Designing a minibinder against a 3-hydroxyacyl-ACP dehydratase

A phenylalanine, flanked by a lysine and a serine, sits in a loop of the 3-hydroxyacyl-ACP dehydratase from Desulfuromonadales. The binding site runs from this loop across neighbouring strands, loops and helices.

The target sequence, possibly one domain of the protein, is: MNRMRKAIIASAVGPVELAEGSGKQSFSFDETFLGFAGHFPGYPILPGVLQNLLAQVVSEQVISDPVEFRAIQRAKFSRQLRPGDQIEVEVICRDKEGALYCATKMRVGSEEASSFTLILEKKATT

The starting design, a 76-residue minibinder, is: GKNIFPFGFIEFEGKYYYFDFFFDENDEIVESEEELKEILSLLNKAKKYYEKRDETQAELVELFREVVEGQLRLLQ

Structure prediction before any mutation:
């Protein structure tokens, strides 16, 4: 996890834009991004599972505490995300029955690439 | 509806496995509990294979495992 998370953070185009319960941050990956490994030779595409992790990285900045992934809901992937795309990630996080629901939309320009909701839980402090 | 490309993809022992996780109009996963358990079993084997061979693939497989485990918890 640390290697992939670090690579994602290093690929931020700028800082997160925070509002109450929401955040927006852009990322861009080149062909050397380790998350493209094996996916696919000659035609890199960002896997959906990494789009989930990308949204979690942004959500963590909104929530300001470390969080644990619990599940996803309503995942839809409608446009490939490729090297050189500037990916805008927008999350809107709500507390619901003890869990954090972070509704996510990812865009390249005006075109939506994916949407899903992360169900997250704040990590216990050890 | 169906995604226009897979959620994820692994190649393991000469076979290709696609992971599409679809949700119906009630925000419930379409894959059955049995299908998710079969996918998890495959991912456990793939993780064991990649841990000592390809750290990046092992990390990707672990992310897939976390998603499948999460969906199973919601069904229980």

Every structure and binding effect here is computed, and none is measured. Each variant mutates the binder and is compared with the parent sequence, meaning the best design so far.

1. What happens with Glu55Phe, Leu63Phe and Glu66Asp? The variant is predicted to bind more weakly. All three sit in the binder's second helix. Phe55 cannot keep the salt bridge to target Arg3, and binder Glu59 loses its bridge too. Phe63 trades target Met1 for Asn52, while the shorter Asp66 hardly reaches target Phe69. Lost charge pairing and thinner packing may both contribute.

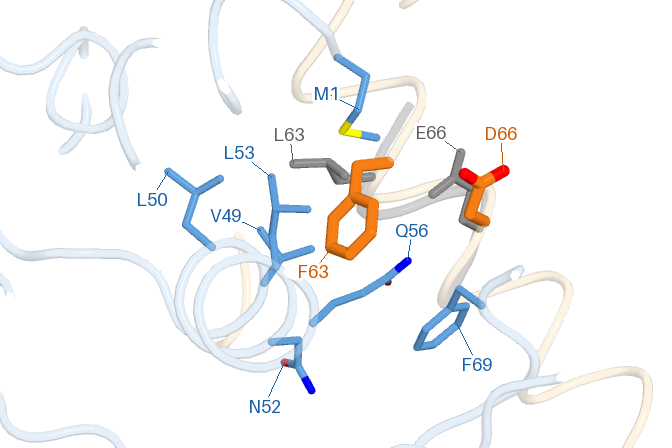
Leu63Phe and Glu66Asp near target Val49, Asn52, Leu53 and Phe69, with old side chains gray, new ones orange and target residues blue. Dashes in these pictures mark polar contacts in a single prediction; the text goes by what most predictions agree on, which may be fewer bonds.

2. How does the binder respond to Phe9Val, Asp27Gly and Leu74Met? Predicted binding is about the same, so the parent sequence stays. Val9, in the first strand, gives up the ring's packing against target His39 and Phe40. In a loop, Gly27 replaces a salt bridge to target Arg74 with backbone hydrogen bonds to Arg74 and Ala75, which may compensate. Met74 rests on target Ala71 as the leucine does.

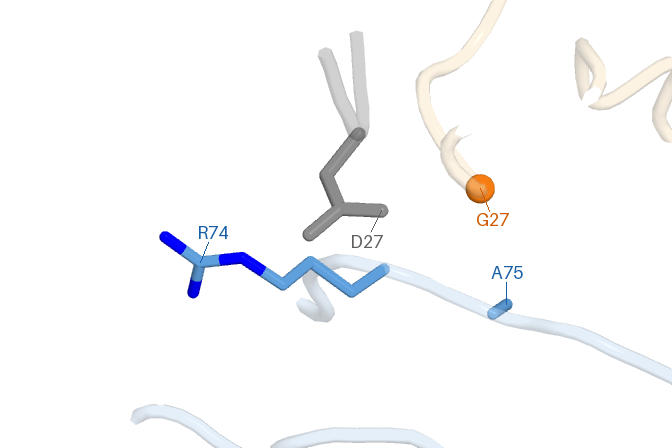
Asp27Gly beside target Arg74 and Ala75, with the old binder overlaid on the new pose.

3. What is the effect of Gly8Thr, Phe64Met and Gly70Phe? They are predicted to impair binding severely, and no reliable complex emerges. In the parent sequence, Gly8 lies close to target His39, Phe64 packs against target Val49, and Gly70 grazes target Arg70 and Ala71. Larger side chains at the glycines might crowd the interface, but without a trustworthy pose this is a guess.

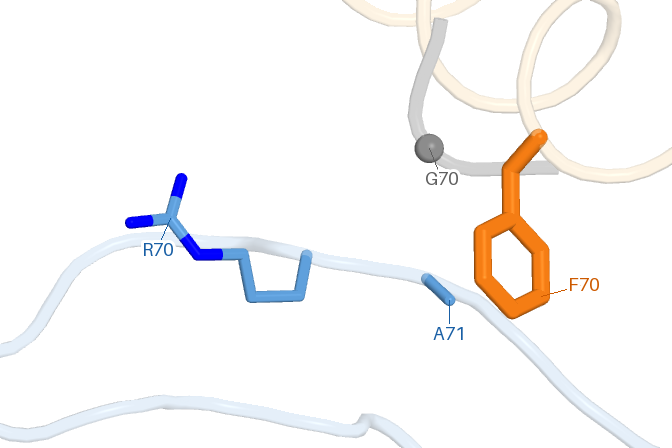
Gly70Phe with target Arg70 and Ala71.

4. Where do Phe23Ile, Glu59Asp and Gln71His leave the design? It comes out behind in the prediction. The loop residue Phe23 covers target Ile72 through Ala75, whereas Ile23 reaches only Ala75. His71 loses the glutamine's hydrogen bond to the backbone of target Ile72. Asp59 keeps the bridge to target Arg3 and adds contact with Met1, so the other two mutations are likelier causes.

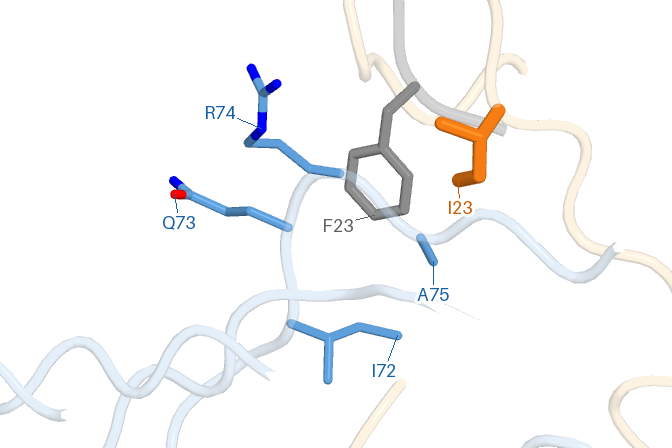
Phe23Ile beside target Ile72, Gln73, Arg74 and Ala75.

5. What follows from Phe7Leu, Phe9Met, Glu59Lys and Leu74Phe? The variant is predicted to bind far more weakly, with no dependable pose. The mutations remove the ring at binder position 7, which packs among target Gly48, Val49, Asn52, Ile72 and Phe77, and alter the residues facing target His39, Phe40 and Ala71. Lys59 also puts a positive charge where glutamate pairs with target Arg3. Repulsion is plausible, but cannot be separated from the other changes.

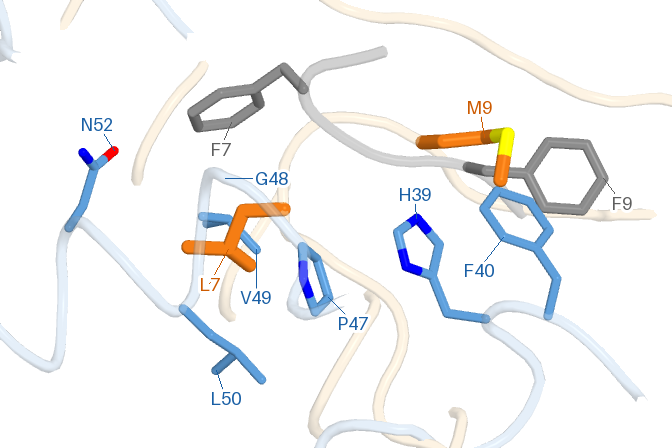
Phe7Leu and Phe9Met near target His39, Phe40, Gly48 and Val49, with the variant overlaid on the earlier design's pose.

6. How do Phe5Val, Phe9Ile and Asp27Gly compare with the parent sequence? The prediction is essentially level, and they are not kept. Val5, in the opening loop, retains target Phe77 and Gln80 and exchanges Arg79 for Pro47. Ile9 still packs against target His39 and Phe40, and Gly27 again swaps its salt bridge for a backbone hydrogen bond to target Arg74. Smaller hydrophobic residues appear adequate at binder positions 5 and 9.

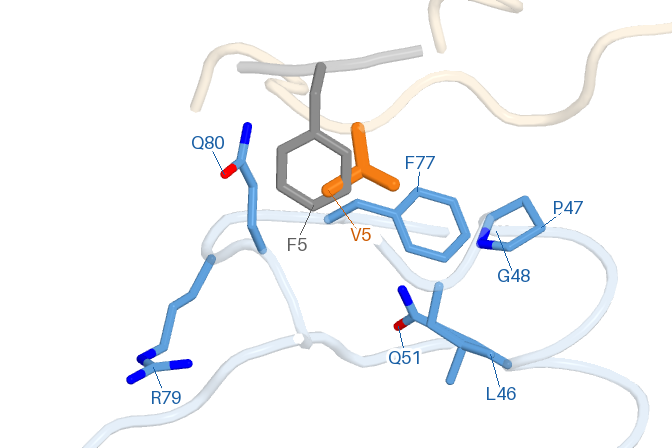
Phe5Val among target Pro47, Phe77, Arg79 and Gln80.

7. What do Phe9Lys, Phe23Tyr, Asp27Gly and Glu55Pro do together? They leave predicted binding roughly unchanged, and the parent sequence stands. Lys9 loses target His39 and Phe40, and Pro55 loses the bridge to target Arg3. Tyr23 shifts onto target Ala75 and Phe77, while Gly27 bonds to the backbone of target Arg74 and Ala75. These new contacts may offset the losses, and neither Phe9 nor Glu55 seems indispensable.

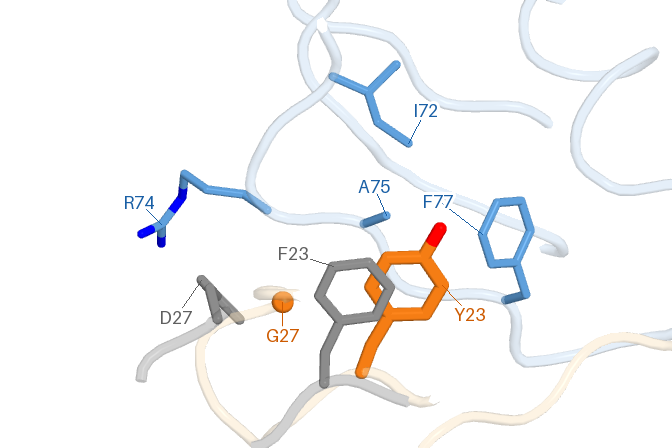
Phe23Tyr and Asp27Gly near target Arg74, Ala75 and Phe77, with the old binder overlaid on the new pose.

8. How does a variant with Phe23Gln, Glu59Asp and Leu60Lys fare? It falls far behind in the prediction. Gln23 hydrogen-bonds to the backbone of target Arg74 and Ala75 but covers less surface than the ring. Asp59 no longer holds target Arg3. Leu60 packs against target Met4 and Leu50, whereas Lys60 only brushes Ala37, probably because a charged side chain suits that hydrophobic patch poorly.

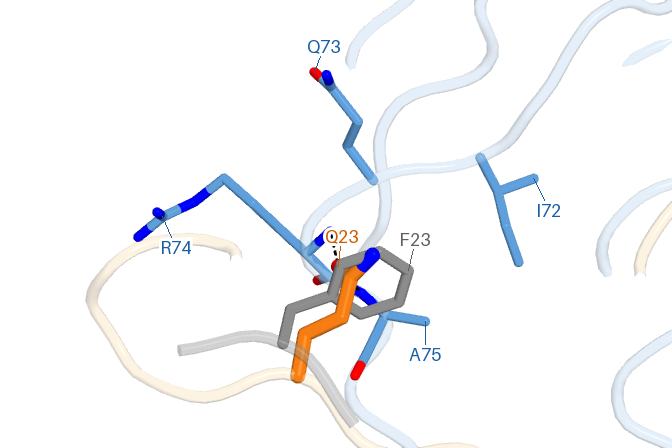
Phe23Gln beside target Ile72, Gln73, Arg74 and Ala75.

9. What comes of Phe7Gln, Phe9Val, Asp27Gly and Phe64Leu? The variant is predicted to bind more tightly and becomes the parent sequence. Gln7 packs less widely than the ring, but its backbone now bonds to target Val49 as well as Gly48. Val9 keeps target His39 and Phe40, Leu64 keeps target Val49, and Gly27 only skims target Arg74. Smaller side chains may let the binder's strand settle closer, though no mutation is tested alone.

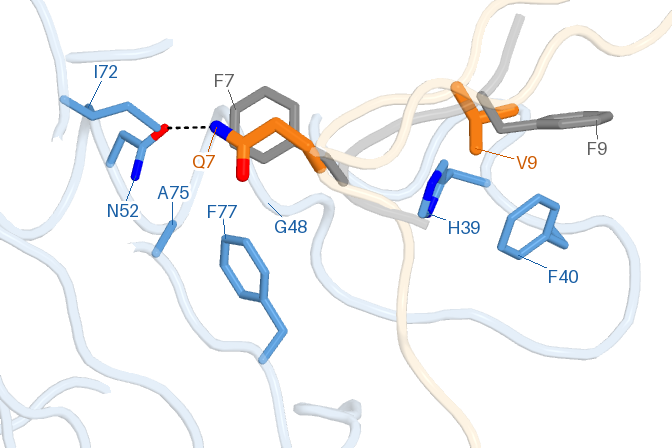
Phe7Gln and Phe9Val near target His39, Phe40, Gly48, Asn52 and Phe77.

10. What is the result of Glu31Gln, Gln57Met and Glu62Gln? They are predicted to improve binding, and all three carry forward. Met57, in the second helix, packs against target Ala37, replacing a hydrogen bond to its backbone. Elsewhere, binder Val9 gains a backbone hydrogen bond to target His39. Positions 31 and 62 have no lasting target contact before or after, so contacts cannot explain any benefit from removing their charges.

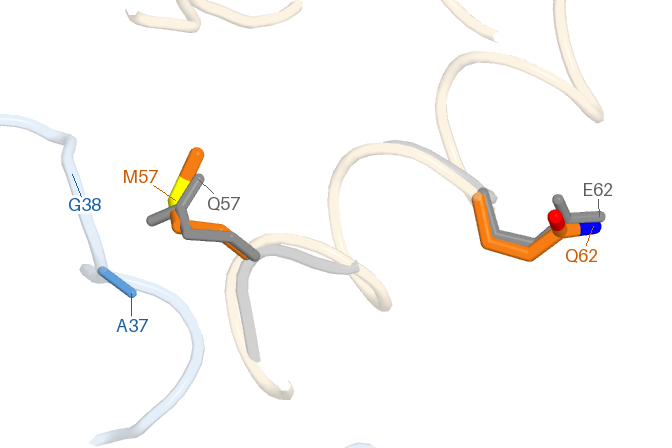
Gln57Met and Glu62Gln, with target Ala37 and Gly38.

11. What happens on introducing Gln7Tyr, Glu55Ala and Leu60Gln? Predicted binding becomes much weaker. Tyr7 keeps its backbone bonds and adds packing against target Asn52 and Ile72, although binder Asn3 lets go of target Phe77. Ala55 loses target Arg3, and Gln60 loses the leucine's packing against target Ala37 and Leu50. Since another variant tolerates losing Glu55, suspicion falls more on the polar residue at position 60.

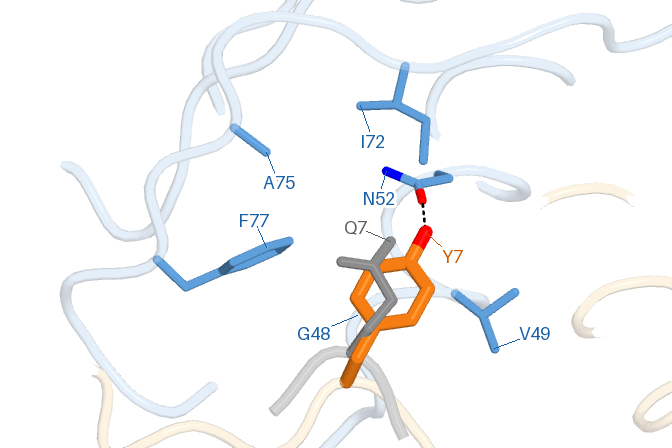
Gln7Tyr among target Gly48, Val49, Asn52, Ile72 and Phe77.

12. How do Phe5Val, Gly8Leu and Phe21Ile affect the design? It comes out ahead in the prediction and becomes the parent sequence. Leu8 packs against target His39, which the glycine scarcely touches. Val5 settles on target Pro47 and Gln80, giving up Ile45, Phe77 and Arg79. Position 21 has no steady target contact either way. The added packing at position 8 is an attractive explanation, but it is not isolated.

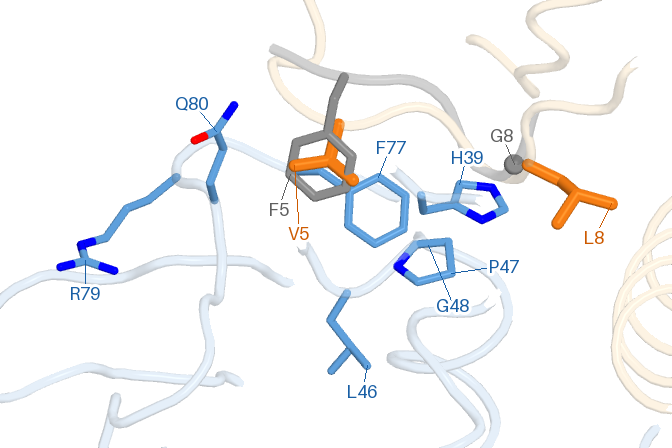
Phe5Val and Gly8Leu near target His39, Pro47, Phe77 and Gln80.

13. What do Asn3Leu, Leu8Asn, Phe23Gln and Gln71Tyr bring? The variant is predicted to bind much more weakly. Leu3 and Tyr71 lose the hydrogen bonds that the amide side chains make to the backbone of target Phe77 and Ile72, respectively. Asn8 gives up packing against target His39, and Gln23 retains only target Ala75. Backbone bonds from binder Pro6 and Gln7 also disappear, suggesting a loosening across the site.

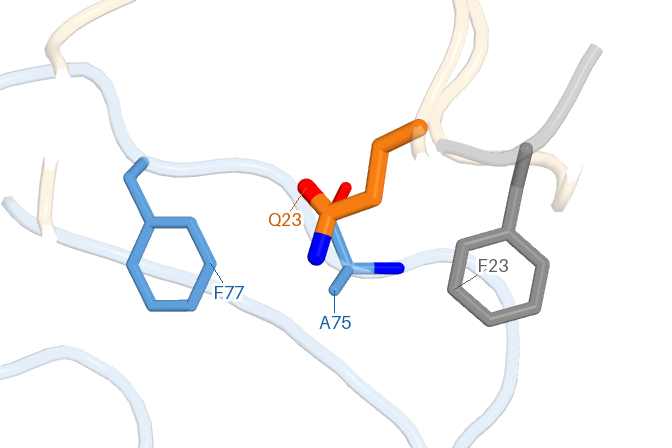
Phe23Gln near target Ala75 and Phe77, with the old binder overlaid on the new pose.

14. What is the outcome of Val30Glu, Lys37Arg and Thr56Ile? Predicted binding hardly moves, and the parent sequence is retained. Binder positions 30 and 37 make no stable contact with the target in either form. Ile56 loses the threonine's hydrogen bond to target Arg3 but still packs against Leu34 and Ala37, so that bond appears dispensable.

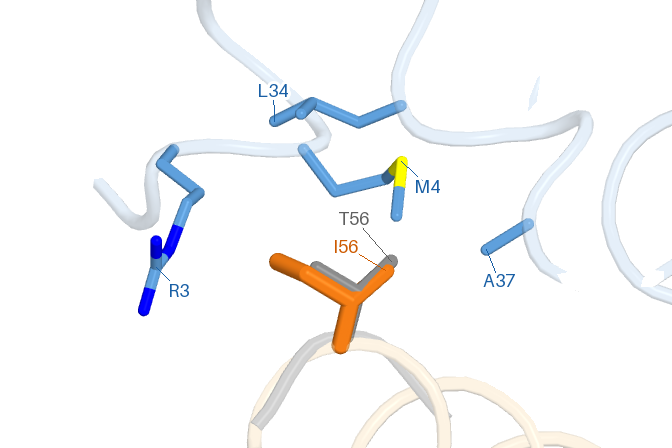
Thr56Ile near target Arg3, Leu34 and Ala37.

15. How does the design fare with Ile4Gln, Pro6Met, Phe23Leu and Gly27Trp? These are predicted to impair binding. Gln4 and Met6 preserve their backbone bonds to target Phe77 and Gly48. Leu23, however, keeps only target Gln73 from the stretch the ring covers. Trp27 packs against target Gln73 and Arg74, while binder Asn26 loses its backbone bond to Arg74. The rearranged loop around positions 23 to 27 may be responsible.

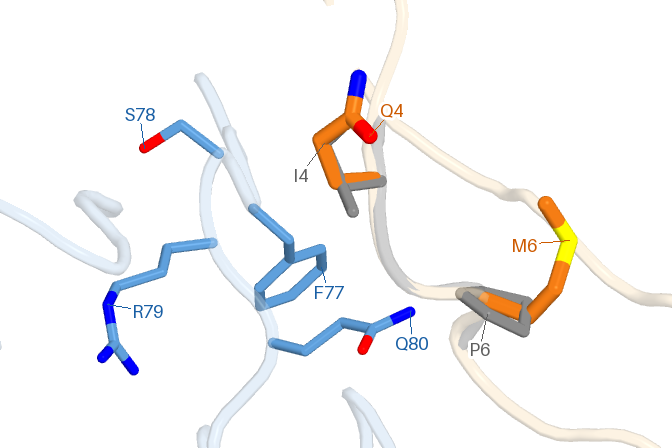
Ile4Gln and Pro6Met with target Phe77, Ser78, Arg79 and Gln80.

16. What results from Ile4Thr, Gln7Trp, Ala46Met and Thr56Ile? The prediction is about even, so none is adopted. Thr4 adds hydrogen bonds to the backbone of target Phe77 and Arg79. Trp7 keeps its backbone pairing and reaches target Asn52, Ile72 and Ala75, but binder Leu8 loses target His39. Ile56 holds only target Leu34, and position 46 stays off the interface. Position 7 apparently has room for a large ring.

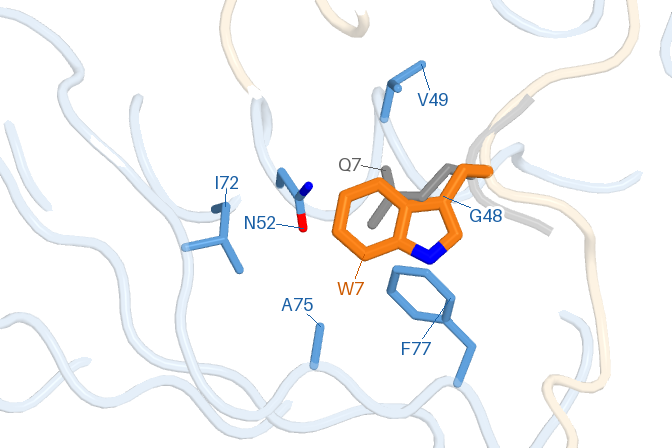
Gln7Trp among target Gly48, Val49, Asn52, Ile72, Ala75 and Phe77.

17. Where do Val5Leu, Gln7Ile and Arg73Tyr put the variant? It comes out behind in the prediction. Leu5 loses target Pro47, and binder Pro6 loses its backbone bond to target Gly48. Ile7 keeps its backbone pairing but gives up target Phe77 and the side-chain hydrogen bond to Val49. Tyr73 packs against target Arg70, removing a like-charge encounter but also a hydrogen bond. Any electrostatic relief seems to be outweighed.

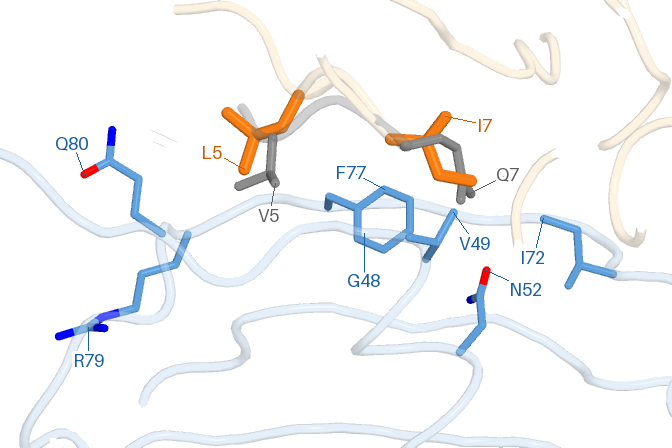
Gln7Ile and Val5Leu near target Gly48, Val49, Phe77 and Gln80.

18. What is the effect of Leu8Thr, Glu25Tyr and Gln71Arg? The variant is predicted to bind far more weakly. Thr8 leaves target His39 for Val49, while binder Gln7 loses its side-chain contacts with that valine. Tyr25 loses a faint contact with target Arg74. Arg71 drops the hydrogen bond to target Ile72, and binder Phe23 also slips off that residue. The changes at positions 8 and 71 are the likelier causes.

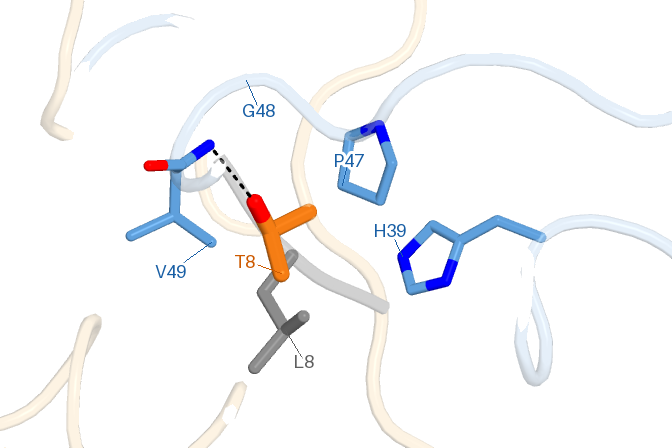
Leu8Thr near target His39, Pro47, Gly48 and Val49.

The best design is variant 12, which includes the mutations of variants 9 and 10. It is predicted to bind far more tightly than the starting design, with a confidently modelled interface.

Its sequence is: GKNIVPQLVIEFEGKYYYFDIFFDENGEIVQSEEELKEILSLLNKAKKYYEKRDETMAELVQLLREVVEGQLRLLQ

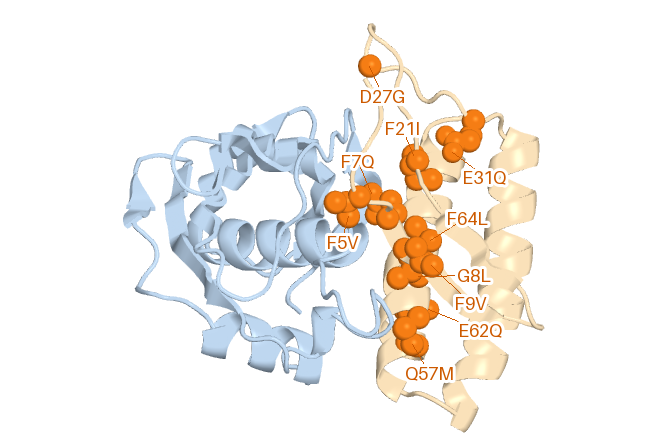
The whole final complex, with the target pale blue, the binder pale orange and side chains that differ from the start as orange spheres.

What does this target want from a binder? The predictions favor an opening loop and strand that hydrogen-bond to the backbone of target Phe77, Gly48 and Val49, through binder Asn3, Ile4, Pro6 and Gln7. Glutamine at position 7 features in the best design, and tryptophan is tolerated. Valine serves at positions 5 and 9, with leucine at 8 against target His39. Every variant with threonine or asparagine at 8 falls far behind.

In the later loop, the predictions favor an aromatic ring at binder position 23, beside target Ile72 through Ala75, and accept glycine at 27. The second helix does best with a hydrophobic face: Met57, Leu60, Leu63, Leu64 and Val67 cover target Ala37, Leu50, Val49, Phe69 and Ile72. Binder Glu59 pairs with target Arg3, aided by the more replaceable Glu55, and binder Gln71 bonds to the backbone of target Ile72.

The predictions argue against a polar or charged residue at binder position 60, a non-aromatic one at 23, and replacing Glu59 or Gln71. Because the mutations always come in groups, each of these preferences is an inference from recurring patterns.